# Interface swaps in a nanobody against a Deinococcus DinB family protein

## The starting design

The starting design is a 123-residue nanobody (VHH), modelled with all three CDR loops against a DinB family protein from Deinococcus.

Target sequence: MYSVTMTSTERPAEDPSRPYRIEPDTRHSPQIGALLEMLAYARLTTLQAVQGLSVEQLDATPPGFRNSIGMLLAHIAAVDRVYHWLSFGGRDPFTESIPEFDPYRSGLTMGAEGEPVRGRPLAWYLDELETSRGHTLATLAQRDDAWLASRLSVPGFDFPNHHWAWFHVMEDEVSHRGQIRLLRNIVAPKPAATAE

Starting design: EVQLVESGGGLVQAGGSLRLSCAASGFPVIPSNMGWYRQAPGKQRVVVASIMFPGGRTYSNSVKGRFTISRDNAKNTVYLQMNSLKPEDTAVYYCAKSDSIEEFVGDDEYDYWGQGTQVTVSS

Predicted complex (target, then binder):
Amino acid sequence: MYSVTMTSTERPAEDPSRPYRIEPDTRHSPQIGALLEMLAYARLTTLQAVQGLSVEQLDATPPGFRNSIGMLLAHIAAVDRVYHWLSFGGRDPFTESIPEFDPYRSGLTMGAEGEPVRGRPLAWYLDELETSRGHTLATLAQRDDAWLASRLSVPGFDFPNHHWAWFHVMEDEVSHRGQIRLLRNIVAPKPAATAE
Amino acid sequence: EVQLVESGGGLVQAGGSLRLSCAASGFPVIPSNMGWYRQAPGKQRVVVASIMFPGGRTYSNSVKGRFTISRDNAKNTVYLQMNSLKPEDTAVYYCAKSDSIEEFVGDDEYDYWGQGTQVTVSS
Repeated sequence: MYSVTMTSTERPAEDPSRPYRIEPDTRHSPQIGALLEMLAYARLTTLQAVQGLSVEQLDATPPGFRNSIGMLLAHIAAVDRVYHWLSFGGRDPFTESIPEFDPYRSGLTMGAEGEPVRGRPLAWYLDELETSRGHTLATLAQRDDAWLASRLSVPGFDFPNHHWAWFHVMEDEVSHRGQIRLLRNIVAPKPAATAE
Repeated sequence: EVQLVESGGGLVQAGGSLRLSCAASGFPVIPSNMGWYRQAPGKQRVVVASIMFPGGRTYSNSVKGRFTISRDNAKNTVYLQMNSLKPEDTAVYYCAKSDSIEEFVGDDEYDYWGQGTQVTVSS
């Protein structure tokens, strides 16, 4: 589910038009609520872009591309996790070894560090995205707009505020989803349309 | 129009410190992806430290805990503070910039390089 308001077991059937409205639940501060909705919409577009891809398609790196679709999905999850540590953990995953973060290091560095991301089914990447976002929903949703306006407190990261950071998590995902769509056209081309 | 000018190198005894500066022009150092590289005689140029926007920093294992990369937006300058210097740190040090706006860039993604500054650490 792509909204915190969708966790109730008694909510009505999902409305396919709902993702096109940024309507934060009144239980959240207004800016926090809007941001959560925007994160959910960006995630929806990522999930749509990767639907049905095989391991071979997820691993392919065609000429002109540095990263596979699988690597970009791992990166999206890693960026969510790094800003979670910077926002809520008080530690810097770029310079510190953090056992709970280290599995995301290959995704964060797009393969420069850590174990290569290859040979994984789509379900593995979807689980990584859901797990990383789960940490974010457990913490970010409980903060308010005053916190969102405040700056990060980790040394070397003290000029951005939390609002920019979590906007950037969304913006980074949207950018890489654009790359994923281009890659998909190459690795999983649709049959040519008949013009009759 | 992109220019990178390193300074602050020199001769220093083992255990000493130096601060390298990379004065940048033609672009703002924030939010740029930048790094310091070094090349010892007869060896390949290798990464020493990188600074990524908004401030993510990485270090090679050989310099972790001894070197610190930083930047100063007002001076449009990137620094490498080098402490506890060893003879193995002797090299020409280069500042580099990537044109990429990605969260992380690889070593083959650096597009502009300075002329280098020599660091010599005597035993």

Residues are numbered sequentially along each chain, not by an antibody scheme. In the binder's CDR1, Ile30 rests on target Phe159. In CDR2, Phe53 meets target Trp164, Pro54 lies against target Phe157, Phe159, Pro160 and Trp164, and Tyr59 touches target Thr95. In CDR3, Glu103 hydrogen-bonds to target Tyr83 and His168, close to the like charge of target Asp172. Binder Phe104 covers target Thr109 and Ala112, and binder Glu109 forms a salt bridge with target Arg66.

All structures and outcomes here are computational predictions, assessed at the interface, rather than measurements. Each trial makes one or more swaps in the parent sequence, the best design up to that point, and is compared with it.

## CDR3 and the target's aromatic patch

Trial 1, Phe104Trp, leaves computed binding about the same. The larger ring lies on target Thr109 and Ala112 just as phenylalanine does and finds no new partner. The parent sequence keeps Phe104.

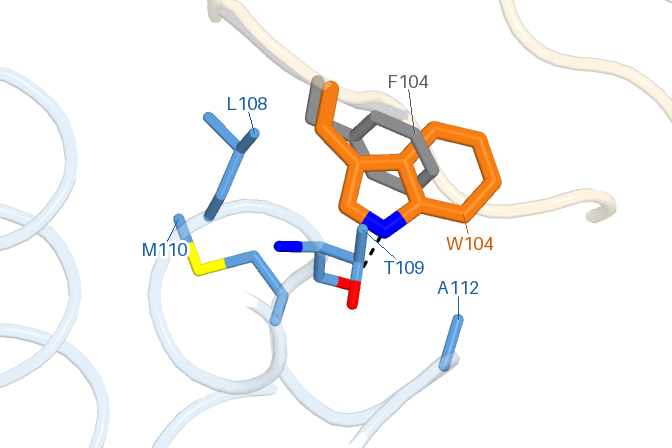
Phe104Trp, with the old side chain in gray, the new one in orange, and target Leu108, Thr109, Met110 and Ala112 in blue. Each close-up shows one of several predicted models, with close polar atoms joined by dashes; the text goes by what most predictions agree on, which may be fewer bonds.

In trial 2, Pro54Thr/Glu103Ile, computed binding goes down. The variant cannot be placed reliably on the target, so its new contacts are unknown. Isoleucine cannot make glutamate's hydrogen bonds to target Tyr83 and His168, and threonine brings a hydroxyl to the target's aromatic patch around Phe157 and Trp164. Either could be costly.

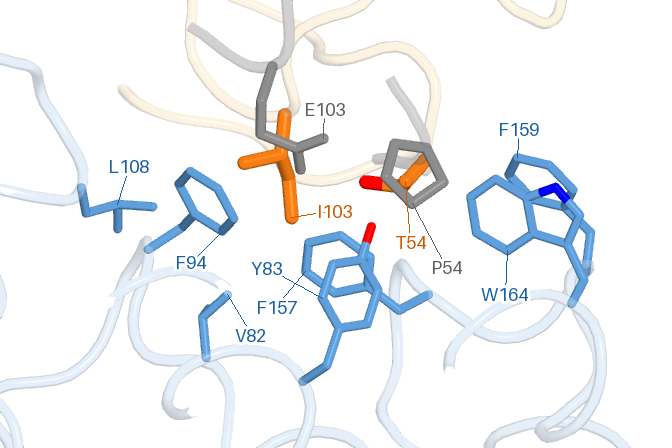
Pro54Thr and Glu103Ile, with target residues including Tyr83, Phe94, Phe157 and Trp164.

Trial 3 makes Glu102His/Glu109Asp, and computed binding falls. Again no dependable pose emerges. In the parent sequence, Glu102 only grazes target Met110 and His176, while Glu109 pairs with target Arg66. The lost charge at position 102 or the shorter reach at 109 may be responsible.

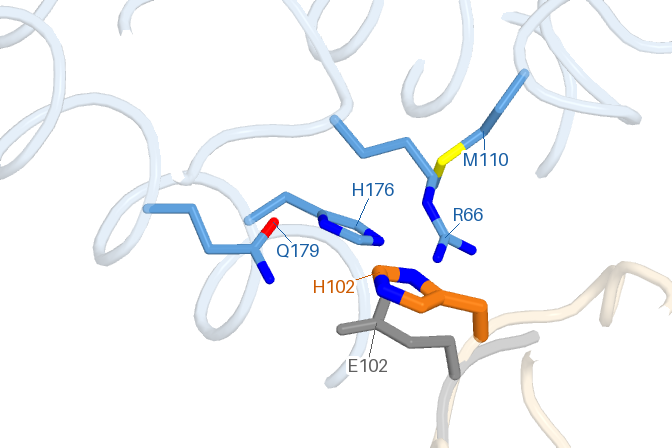
Glu102His, shown with target Arg66, Met110, His176 and Gln179.

With Ile30Pro/Glu103Arg in trial 4, computed binding goes down, and the binder's placement is uncertain. Arginine might be expected to suit target Asp172, but it replaces a hydrogen-bonded carboxylate with a longer group that cannot accept such bonds. Proline could separately disturb CDR1 where it meets target Phe159.

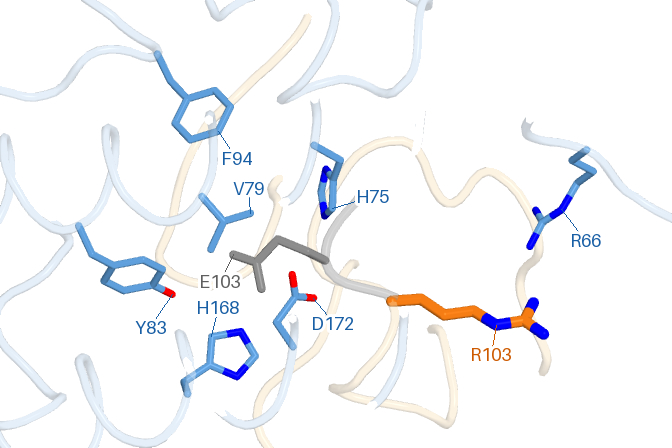
Glu103Arg among target residues including Tyr83, His168 and Asp172.

Trial 5 introduces Pro54Ile/Phe104Tyr, and computed binding goes up. Ile54 keeps target Phe157 and Trp164, gives up Phe159 and Pro160, and reaches Tyr83. Tyr104 has the same partners as the phenylalanine it replaces. Elsewhere, binder Pro31 settles onto target Phe159, and binder Glu103 stops packing against target His168. A branched hydrocarbon plausibly fits well among the aromatic rings, though neither swap is tested alone. Both enter the parent sequence.

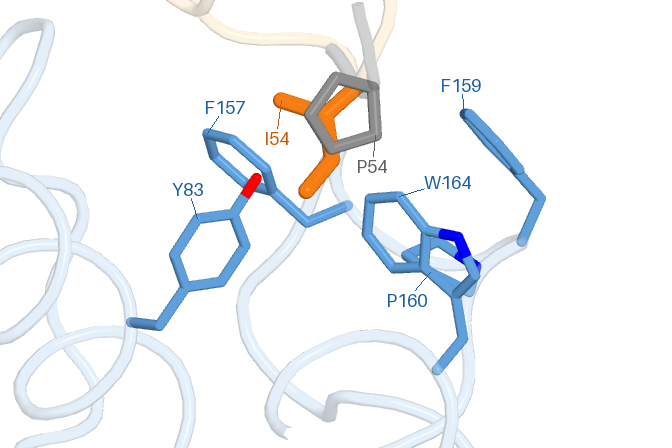
Pro54Ile beside target Tyr83, Phe157, Phe159, Pro160 and Trp164.

## CDR2 and the contacts at target Arg66

Trial 6, Gly55Ala/Asp108Gln, sends computed binding sharply down and yields no trustworthy complex. In the parent sequence, Asp108 forms a salt bridge with target Arg66, which neutral glutamine cannot reproduce. Binder Gly55 brushes target Gly156 and Phe157, where a methyl group might crowd the target or strain the CDR2 turn.

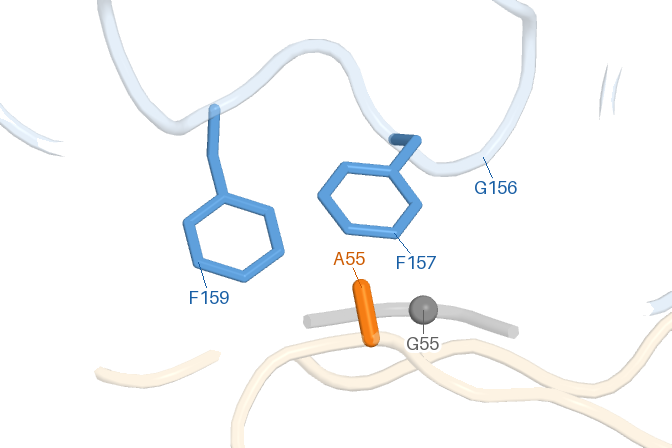
Gly55Ala next to target Gly156, Phe157 and Phe159.

In trial 7, Phe53Pro/Ile54Thr lowers computed binding. Phe53 lies against target Trp164, whereas Pro53 makes only a glancing contact with target Phe159. Thr54 retains target Phe157 and Trp164 but exchanges Tyr83 for Pro160. The likely cost is a smaller hydrophobic surface facing the target's rings.

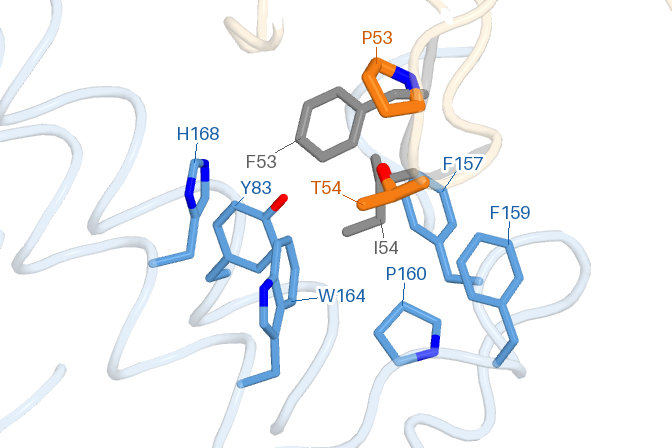
Phe53Pro and Ile54Thr, with target residues including Tyr83, Phe157, Phe159 and Trp164.

Trial 8 tests Pro31Trp/Phe53Leu, and computed binding drops steeply. The prediction settles on no clear pose. Tryptophan may be too bulky for the place where Pro31 meets target Phe159, and leucine lacks the flat ring that Phe53 offers target Trp164.

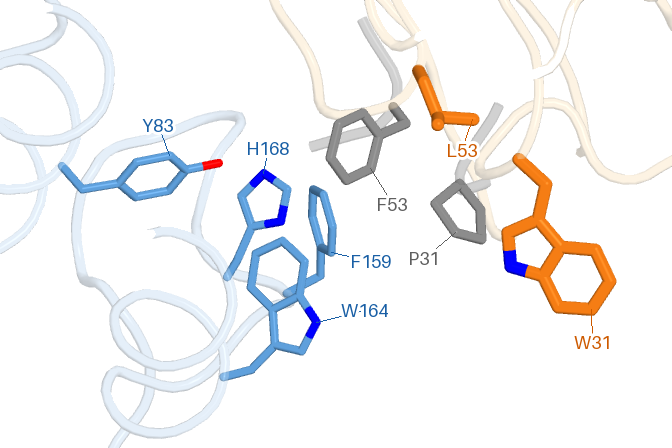
Pro31Trp and Phe53Leu near target Tyr83, Phe159, Trp164 and His168.

Under Tyr104Phe/Glu109Lys in trial 9, computed binding goes down. Either ring at position 104 covers target Thr109 and Ala112. Glu109 is only in marginal contact with target Arg66 in this parent sequence, and Lys109 has no stable partner, perhaps because the positive charges repel. Binder Ile30 and Pro31 also come away from target Phe159, a shift the local contacts do not explain.

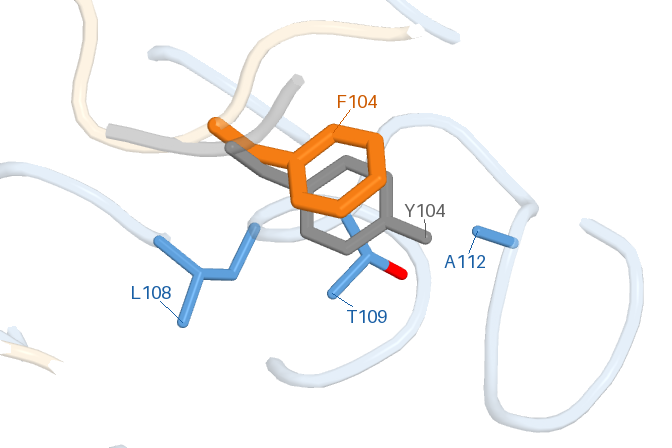
Tyr104Phe with target Leu108, Thr109 and Ala112.

Trial 10, Tyr104Asn/Asp108Tyr, brings a large fall in computed binding. With no reliable pose, only the old contacts offer an explanation: the swaps remove both the ring on the target's Thr109 and Ala112 and the charge paired with its Arg66. Both trials that replace Asp108 fare very poorly, though each includes a second swap.

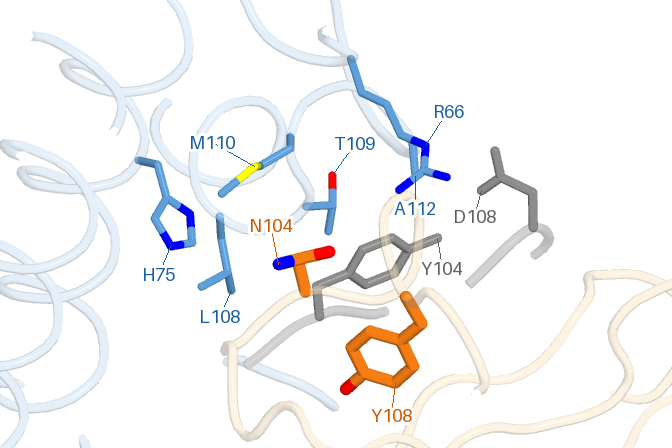
Tyr104Asn and Asp108Tyr, with target residues including Arg66, Thr109 and Ala112.

Trial 11 makes the single swap Ile54Leu, and computed binding goes far down. Ile54 fits against target Tyr83, Phe157 and Trp164, while the leucine variant cannot be positioned with confidence. The two side chains match in size and differ in where they branch, which suggests that shape matters here as well as hydrophobicity. The parent sequence remains that of trial 5.

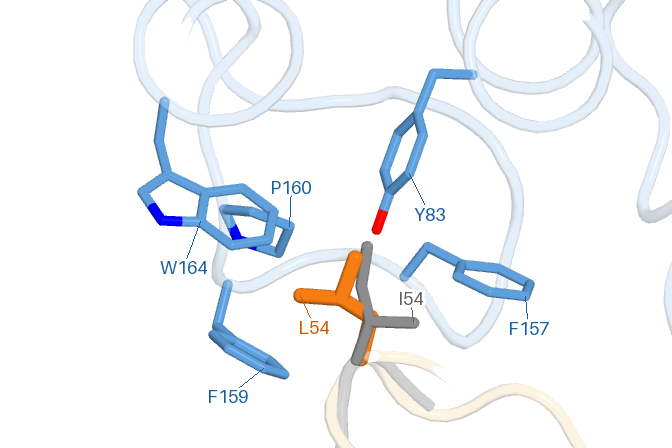
Ile54Leu laid onto the earlier design's pose, with target Tyr83, Phe157, Phe159, Pro160 and Trp164.

## The target's histidines and the surface around its Phe94

In trial 12, Glu102Asp raises computed binding. In the parent sequence, Glu102 hydrogen-bonds to target His176. Asp102 keeps that bond and adds one to target His75, although it too lies near the negative charge of target Asp172. The shorter side chain appears to hold its carboxylate in a better position between the histidines. The gain belongs to this swap alone, and it is carried forward.

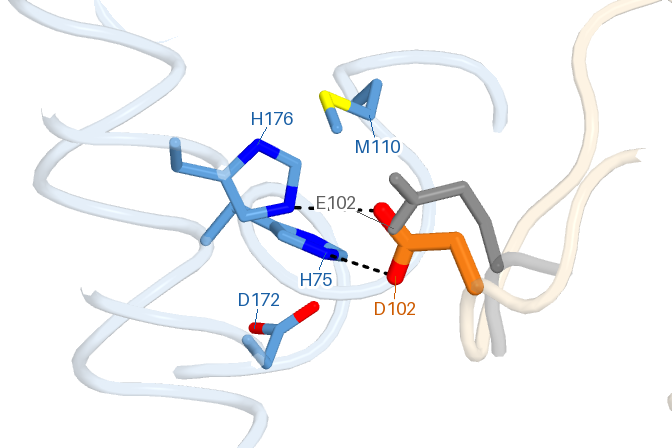
Glu102Asp with target His75, Met110, Asp172 and His176.

With Asp102Lys/Tyr104Thr in trial 13, computed binding goes down sharply, and no credible pose remains. Lysine cannot accept hydrogen bonds from the histidines, and threonine offers much less surface than Tyr104, which now spans target Thr109, Met110 and Ala112. As in trial 4, a variant that could offer target Asp172 a positive charge shows no net benefit.

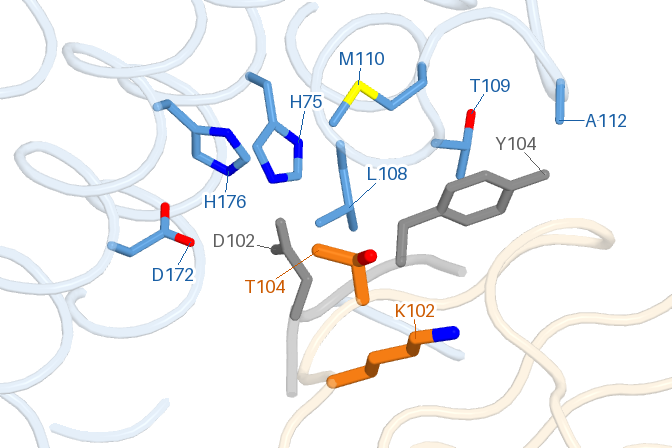
Asp102Lys and Tyr104Thr laid onto the earlier design's pose, with target residues including His75, Thr109, Asp172 and His176.

Trial 14 makes Met52Phe/Tyr59Trp, and computed binding declines. Position 52 only skims target Phe94 with either side chain. Trp59 gains contact with target Thr95, which Tyr59 no longer holds in this parent sequence. However, binder Asp102 loses its bond to target His75, and binder Glu103 loses its packing on target Phe94. These CDR3 losses seem to outweigh the local gain.

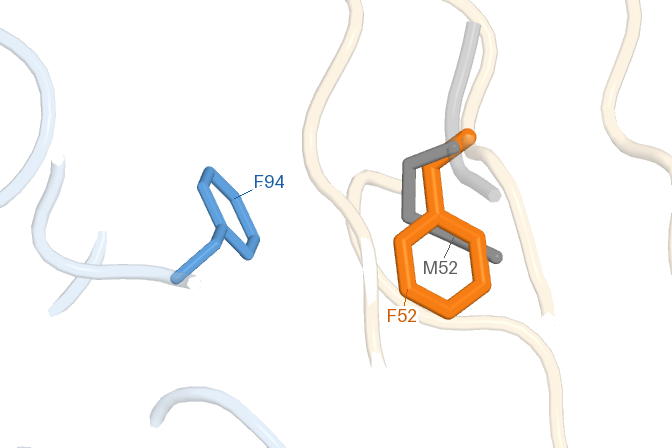
Met52Phe beside target Phe94.

In trial 15, Thr58Tyr/Tyr104Trp, computed binding goes up. Thr58 has no lasting contact, whereas Tyr58 reaches target Phe94 and Thr109. Trp104 keeps the packing on target Thr109, Met110 and Ala112 and adds a hydrogen bond to the Thr109 backbone. Tryptophan alone made little difference in trial 1, so the gain may come from Tyr58, from tryptophan in its altered surroundings, or from both. Both swaps are kept.

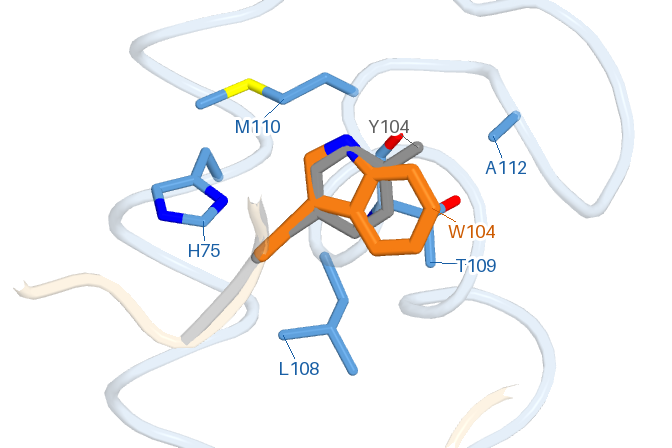
Tyr104Trp with target His75, Leu108, Thr109, Met110 and Ala112.

## The whole interface

The best design of the series is that of trial 15. It differs from the start by Pro54Ile/Thr58Tyr/Glu102Asp/Phe104Trp, and its computed binding is far higher, although the interface is predicted with only moderate confidence.

Final design: EVQLVESGGGLVQAGGSLRLSCAASGFPVIPSNMGWYRQAPGKQRVVVASIMFIGGRYYSNSVKGRFTISRDNAKNTVYLQMNSLKPEDTAVYYCAKSDSIDEWVGDDEYDYWGQGTQVTVSS

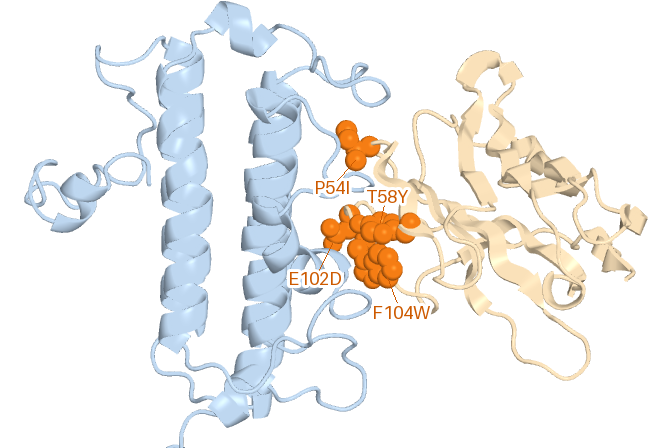
The final complex, with the target in pale blue, the binder in pale orange and side chains that differ from the start as orange spheres.

At the target's aromatic patch, the predictions favor closely fitted hydrophobic side chains. Binder Phe53 lies on target Trp164 and His168, and binder Ile54 touches target Tyr83, Phe94, Phe157, Pro160 and Trp164. Binder Ile30 and Pro31 cover target Phe159. Around target Thr109, the preference is for aromatic rings at binder positions 58 and 104, with tyrosine and tryptophan the best pairing tried.

At the polar sites, the predictions favor an acidic CDR3: a short aspartate at 102 for target His75 and His176, glutamate at 103 for target Tyr83 and His168, and Asp108 with Glu109 for target Arg66. In CDR2, binder Arg57 adds a salt bridge to target Asp92, though no trial tests it.

The clearest swap to avoid is leucine at binder position 54. On the weaker evidence of paired swaps, the predictions also disfavor threonine at 54, small polar residues at 104, loss of the ring at 53 or the glycine at 55, and neutral or positive replacements for the CDR3 acids, even those beside target Asp172.